User: The target is the PTS sugar transporter subunit IIB from Leuconostoc: MAMGNKKLLLVGDQTPTITRLVSAIKKAATAQEKSYTIVVTSHSHVDEQLRAVQPDIVLLTPQLAYLKAEMQRQTDEFGVPLAVIKLSDYTQMTGANILLTAEQMIIT

The starting binder is a nanobody: QLQLVESGGGLVQAGGSLRLSCTASGSIYEAGWFRQGPGKEREFVAYIKGSGGSTYYADSVKGRFTISRDNAKNTLYLQMNSLKSEDTAVYYCAATEFEDDENFVWGKGTRVTVSS

A model of the two together, with the target as the first chain:
Amino acid sequence: MAMGNKKLLLVGDQTPTITRLVSAIKKAATAQEKSYTIVVTSHSHVDEQLRAVQPDIVLLTPQLAYLKAEMQRQTDEFGVPLAVIKLSDYTQMTGANILLTAEQMIIT
Amino acid sequence: QLQLVESGGGLVQAGGSLRLSCTASGSIYEAGWFRQGPGKEREFVAYIKGSGGSTYYADSVKGRFTISRDNAKNTLYLQMNSLKSEDTAVYYCAATEFEDDENFVWGKGTRVTVSS
Repeated sequence: MAMGNKKLLLVGDQTPTITRLVSAIKKAATAQEKSYTIVVTSHSHVDEQLRAVQPDIVLLTPQLAYLKAEMQRQTDEFGVPLAVIKLSDYTQMTGANILLTAEQMIIT
Repeated sequence: QLQLVESGGGLVQAGGSLRLSCTASGSIYEAGWFRQGPGKEREFVAYIKGSGGSTYYADSVKGRFTISRDNAKNTLYLQMNSLKSEDTAVYYCAATEFEDDENFVWGKGTRVTVSS
């Protein structure tokens, strides 16, 4: 079944690493014939972006894992699932694993 | 619960070196170093994979920093060479207890100050 465009809010600094990560996720989505919109935001703007983007999932980069409880409170308020990207997937740019994690969270 | 304690921080002049240690109360699987500079978000520094020992570095420290581990001592190290003022930060050790665990346990941090 073809799914409509999914929106992913990625929480982390706008760095070259994050740009490469976004590209890896998009490449994996395209290879699986899936359509994702990915918005990157700093952790201080997550509340604003939850309202503006209405994402299907929020992904937290591993360097911000210490903020998970705070981020979970915000995402719960909007009924949006939250997952932390595994450090191994972040460092190795395994976009397919990240996408799989996102889709499992959206379904459950 | 796994506990991590960092040590080895201090004041060092630019161009100098420091070695940080992180002692875990038990076995660790995925492990890495992170840092938070004044007024900045916490950032990734270095990671060592639980299996195989592969290492990964942030672009800003590549070639200057070396991560290593001693599993017999449950200890993670960060050798920092050619230090710059931009390396001034609180350095945090982080590790997982299990291969599939997304949740890191974090140390309390050790402060590194690089003077010019």

Where do the two meet?

Advisor: The site centres on the target's loop from Pro62 to Leu67 and the stretch from Val84 to Gln92, which runs from a strand into a helix. Numbering is sequential along each chain and follows no antibody scheme.

Binder Phe34, Tyr47 and Phe104 gather around target Leu87, while binder Phe44, Tyr47 and Tyr56 lie against target Thr91. Among the polar contacts, binder Asp59 forms a salt bridge with target Arg20, and binder Glu41 hydrogen-bonds to target His43. All the structures here, and every verdict on whether an edit helps, harms or leaves binding alone, are computed rather than measured.

User: Taking that nanobody as the parent sequence, what does Y56L do in the first round?

Advisor: Binder Tyr56, at the edge of CDR2, rests on Thr91 and Gln92 of the target helix. With leucine there, predicted binding is reduced. The variant has no reliable placement on the target, so its contacts cannot be read. Leucine keeps hydrophobic character but lacks the flat ring and hydroxyl, which may be what suits these two polar side chains. The parent sequence stays as it is.

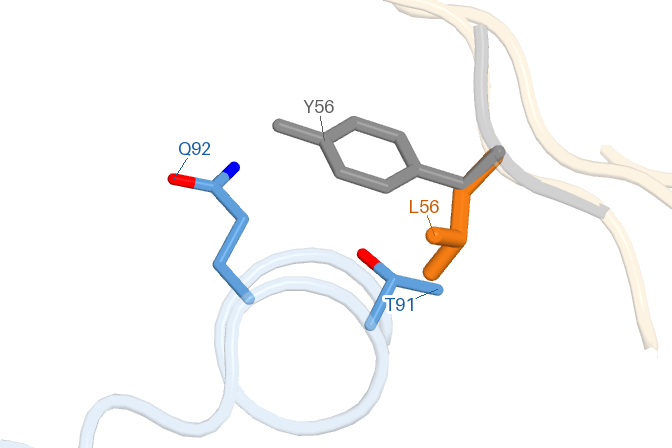
Y56L is overlaid on the parent sequence's pose beside target Thr91 and Gln92, with the old side chain gray, the new one orange and target residues blue. Each close-up shows one of several predicted models, with close polar atoms joined by dashes; the text counts only contacts that most of the models share.

User: What about N103D?

Advisor: Asn103, in the binder's CDR3, only grazes target Lys68. This edit improves predicted binding. Asp103 forms a salt bridge with Lys68, although neighbouring binder Phe104 loses its contact with target Pro62. Aspartate is nearly the same size and shape as asparagine, so the gain probably comes from placing a negative charge by the lysine's positive one. N103D joins the parent sequence.

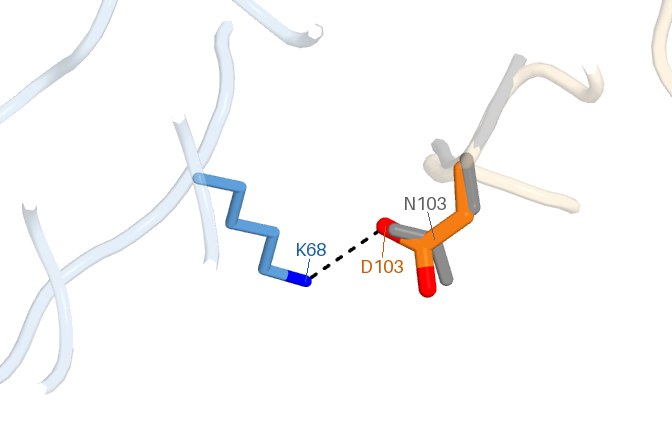
N103D is shown with target Lys68.

User: How does Y56K fare?

Advisor: The binder's Tyr56 ring spans target Thr91 and Gln92. Predicted binding is reduced when lysine takes its place. Lys56 still lies against Thr91 but gives up Gln92, which suggests that a thin, flexible chain covers this patch of helix less well than a ring. Tyrosine is kept.

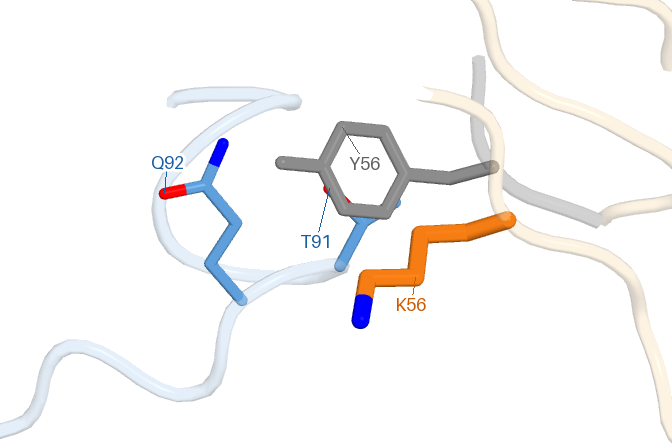
Y56K appears beside target Thr91 and Gln92.

User: What happens with E102T?

Advisor: In the current parent sequence, Glu102 of CDR3 makes only glancing contact with target Lys86. Predicted binding is improved by the threonine. Thr102 settles against both Val84 and Lys86 of the target. A glutamate near a lysine looks attractive on paper, but a short, branched side chain that fits the surface seems to be worth more here than a loosely placed charge. E102T is carried forward alongside N103D.

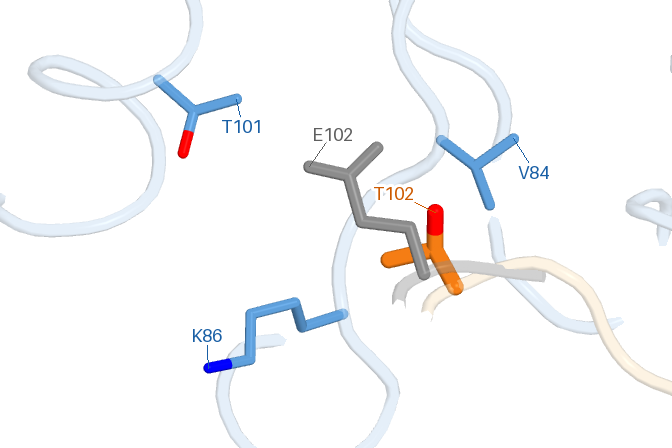
E102T is drawn with target Val84, Lys86 and Thr101.

User: And Y47S?

Advisor: Binder Tyr47, where the framework leads into CDR2, contacts target Leu87, Ser88 and Thr91. Swapping it for serine improves predicted binding. Ser47 touches only Leu87, and other contacts shift. Binder Phe104 regains target Pro62, while binder Phe34, Glu41 and Phe44 stop packing against target Leu87, Asp13 and Tyr90, respectively.

The contacts alone do not readily explain the gain. Perhaps removing the bulky ring lets the nanobody sit more comfortably, with less repulsion between its Glu41 and the target's Asp13. The parent sequence now includes Y47S.

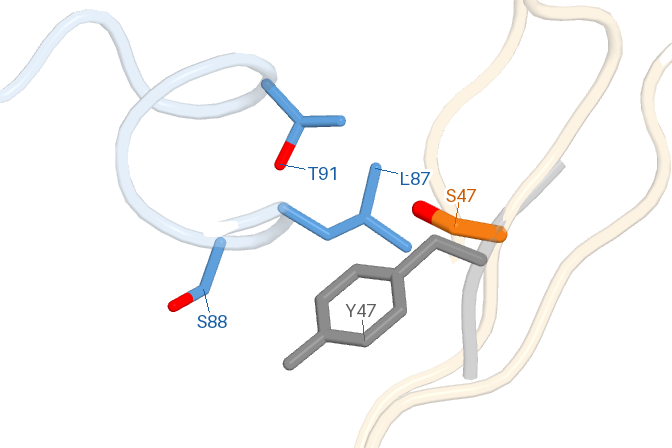
Y47S is shown with target Leu87, Ser88 and Thr91.

User: What does the round with F104T show?

Advisor: Phe104 in CDR3 lies against target Pro62 and Leu87, linking the loop and the helix of the site. Predicted binding is sharply reduced with threonine, and no dependable pose emerges. Proline and leucine offer nonpolar surfaces well suited to an aromatic ring, and threonine is probably too small and polar to bridge them. Phe104 stays.

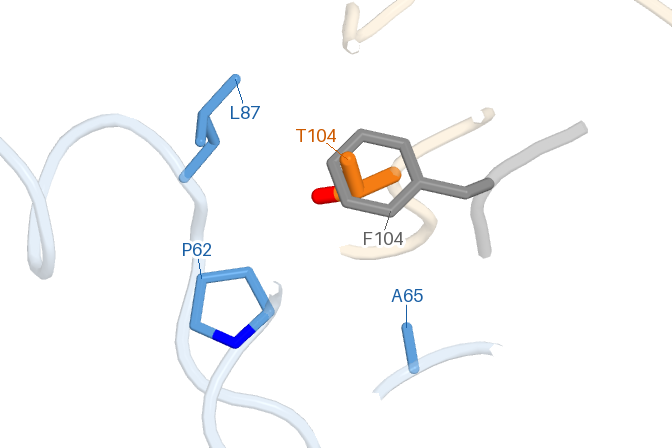
F104T is pictured among target Pro62, Ala65 and Leu87.

User: How does T102L compare with the parent sequence?

Advisor: Binder Thr102 sits against target Val84 and Lys86. Leucine reduces predicted binding. Leu102 holds no lasting contact with the target, although elsewhere binder Glu30, Glu41 and Phe44 pick up target Leu87, Asp13 and Tyr90, respectively. Leucine branches farther from the backbone than threonine, and its shape may fit poorly despite its greater hydrophobicity. The edit is dropped.

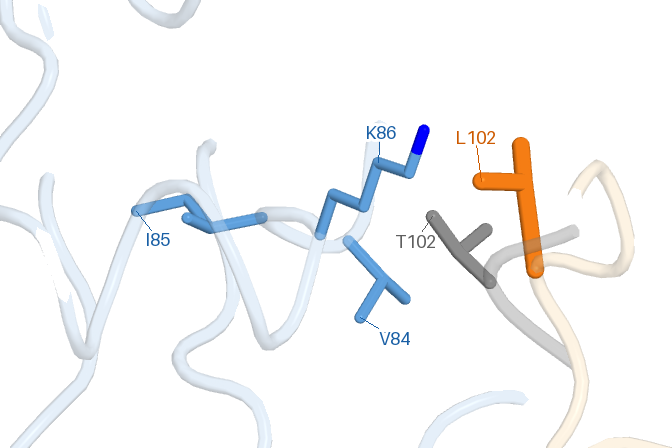
T102L appears with target Val84, Ile85 and Lys86.

User: What is the effect of Y56I?

Advisor: The parent sequence still has Tyr56 covering target Thr91 and Gln92. Here predicted binding is greatly reduced. Ile56 keeps only Thr91, and binder Glu41 comes up against target Asp13. As with lysine, losing the ring's reach to Gln92 is a plausible cost, and the meeting of two acidic side chains may add to it. Tyr56 remains.

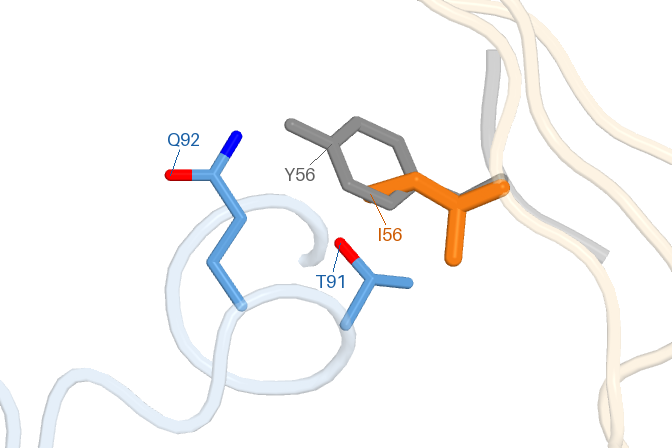
Y56I is drawn next to target Thr91 and Gln92.

User: What about E30Y?

Advisor: Glu30, in the binder's CDR1, hydrogen-bonds to target Ser88 near the start of the helix. Tyrosine brings a large reduction in predicted binding. The variant cannot be placed on the target with confidence, so any reason is tentative. A carboxylate is a good acceptor for a serine hydroxyl, and a bulky phenol may be unable to reproduce that geometry. Glu30 is retained.

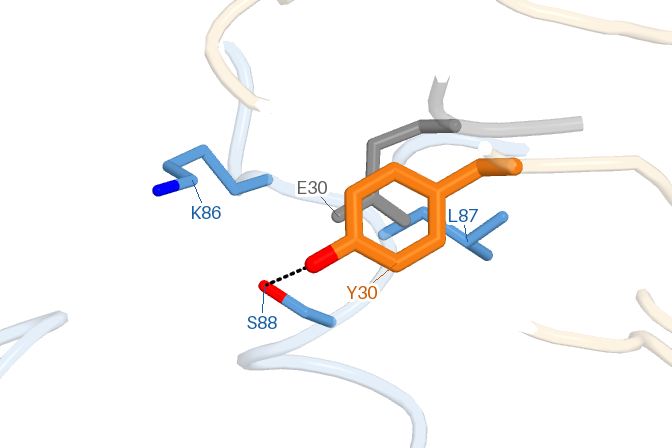
E30Y is shown near target Lys86, Leu87 and Ser88.

User: And E30F, at the same position?

Advisor: This also replaces the glutamate that bonds to target Ser88. Predicted binding is again strongly reduced, with no trustworthy pose. Phenylalanine's side chain cannot make that hydrogen bond at all. Since both aromatic edits remove a charge and add bulk, they do not reveal which matters more. The parent sequence keeps its glutamate.

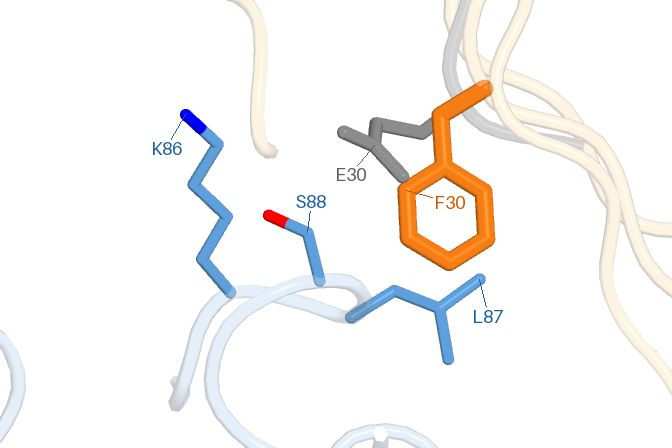
E30F is overlaid on the parent sequence's pose, with target Lys86, Leu87 and Ser88.

User: What does S47R do?

Advisor: Binder Ser47 rests against target Leu87. With arginine, predicted binding is reduced by a wide margin. Arg47 keeps Leu87 and adds a hydrogen bond to target Thr91, while binder Phe34 regains Leu87 and binder Glu41 meets target Asp13. Those last two contacts are also present with tyrosine at 47, so a large residue may push the interface into a less favorable arrangement despite the added contacts. Serine stays.

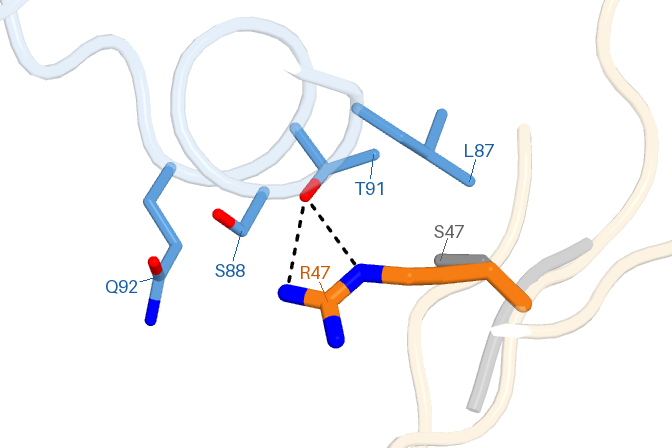
S47R is pictured with target Leu87, Ser88, Thr91 and Gln92.

User: How does T102D turn out?

Advisor: Threonine at binder position 102 contacts target Val84 and Lys86. Putting aspartate there reduces predicted binding. Asp102 merely brushes Val84 and forms no salt bridge with Lys86, while binder Glu30 gains a contact with target Leu87. Together with the glutamate originally here, this suggests that the spot rewards close fit over negative charge. The edit is not adopted.

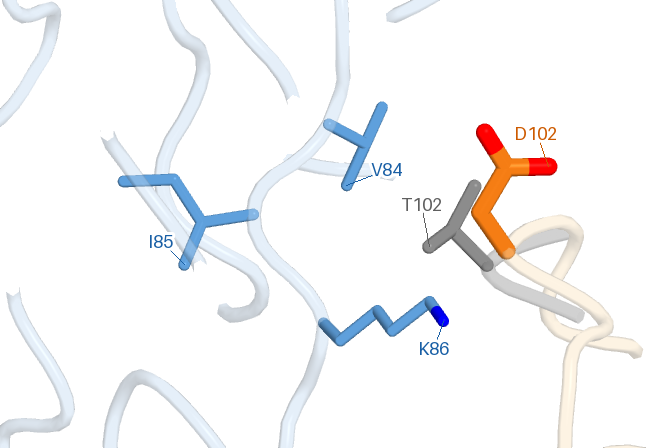
T102D is drawn beside target Val84, Ile85 and Lys86.

User: What comes of S54R?

Advisor: Ser54, in the binder's CDR2, has no consistent contact with the target. Predicted binding is essentially unchanged. Arg54 just reaches target Gln92, binder Tyr56 gains a hydrogen bond to that same residue, and binder Phe44 meets target Tyr90. Position 54 probably lies at the rim, where a long side chain can remain mostly in solvent. The parent sequence keeps Ser54.

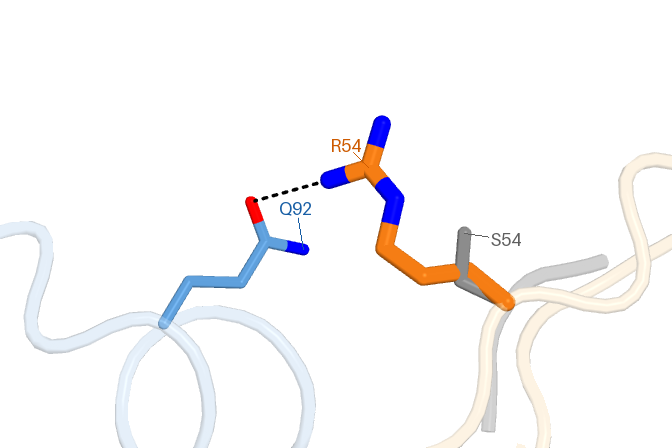
S54R is shown with target Gln92.

User: What about T102F?

Advisor: The edit removes the threonine nestled against target Val84 and Lys86. The result is reduced predicted binding. Phe102 leans on Lys86 but misses Val84. Elsewhere, binder Glu41 contacts target Asp13, and binder Tyr56 hydrogen-bonds to target Gln92. Of the residues tried at 102, only threonine packs against both Val84 and Lys86, which may explain its advantage. It stays in place.

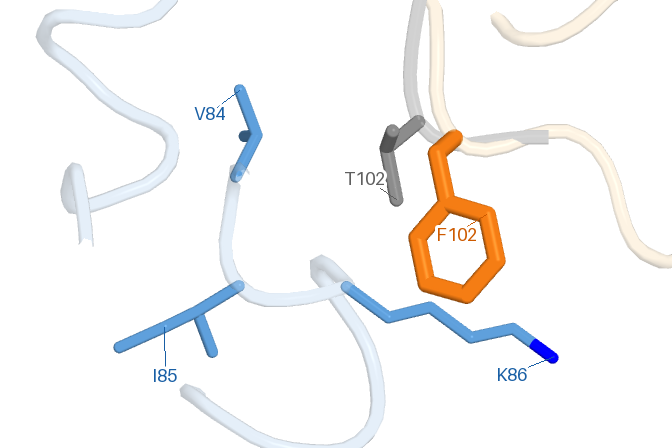
T102F appears alongside target Val84, Ile85 and Lys86.

User: How does the round with S47L go?

Advisor: Binder Ser47 has target Leu87 as its only partner. Predicted binding is heavily reduced by leucine, and the complex has no convincing pose. Pairing two leucines might seem natural, but the branched side chain may crowd a space that serine fits, in line with tyrosine and arginine also ranking below serine. Ser47 is kept.

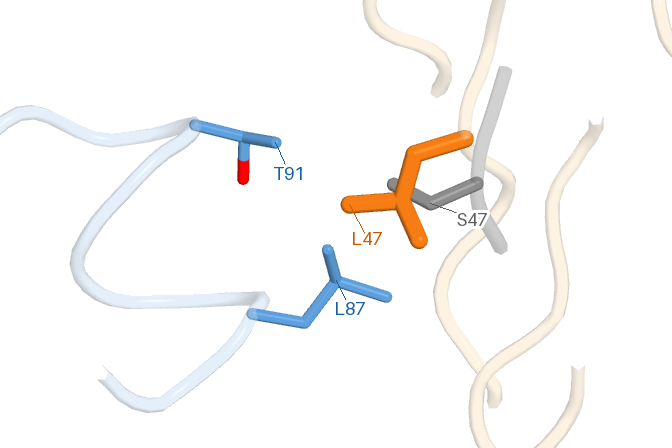
S47L is drawn with target Leu87 and Thr91.

User: And S47G?

Advisor: This takes away the small binder side chain that touches target Leu87. Glycine leaves predicted binding greatly reduced. Gly47 makes no stable target contact, though binder Tyr56 gains a hydrogen bond to target Gln92. The position appears to need some side chain, whether to meet Leu87 or to steady the strand, since glycine makes a backbone more flexible. The parent sequence is left as it is.

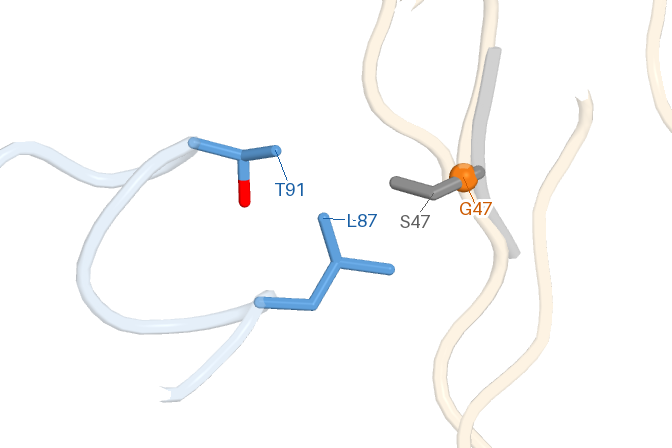
S47G is shown beside target Leu87 and Thr91.

User: Which design ranks best overall?

Advisor: It is the nanobody carrying Y47S, E102T and N103D: QLQLVESGGGLVQAGGSLRLSCTASGSIYEAGWFRQGPGKEREFVASIKGSGGSTYYADSVKGRFTISRDNAKNTLYLQMNSLKSEDTAVYYCAATEFEDDTDFVWGKGTRVTVSS

Its predicted binding is greatly improved over the start, and its interface is modelled with confidence.

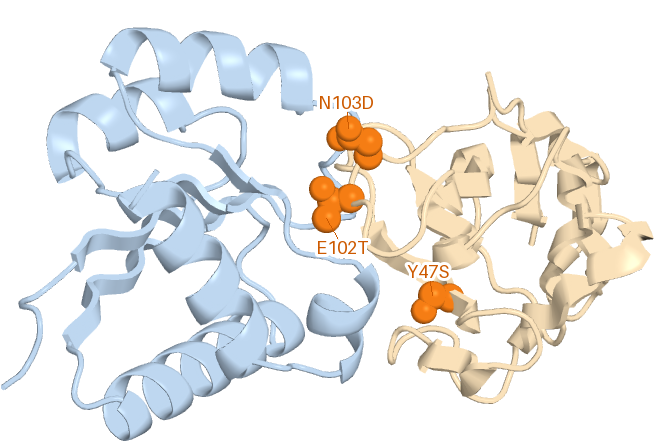
The whole final complex is shown with the target pale blue, the binder pale orange and the side chains that differ from the start as orange spheres.

User: What does this target want from a binder?

Advisor: The predictions favor aromatic rings at two binder positions: Phe104 across target Pro62 and Leu87, and Tyr56 across target Thr91 and Gln92. They favor compact side chains at two others: Ser47 against target Leu87, and Thr102 against target Val84 and Lys86. Acidic residues do well where they have a definite partner, as binder Asp103 has in target Lys68 and binder Glu30 in target Ser88.

The rest of the modelled interface is untested by these edits. Binder Asp59 and Asp100 form salt bridges with target Arg20 and Lys86, respectively. Binder Phe34 meets target Gln63, and binder Phe44 covers target Leu87 and Thr91. Binder Glu41, Arg42 and Trp106 surround target Tyr66, with Glu41 also reaching target His43 and Leu64.

On the binder, the predictions argue against trading the ring at 56 for an aliphatic chain or lysine, shrinking 104 to threonine, or putting an aromatic at 30. They also disfavor large or acidic residues at 102, while the peripheral position 54 tolerates arginine without benefit. At 47 they favor a small side chain, with both added bulk and glycine best avoided.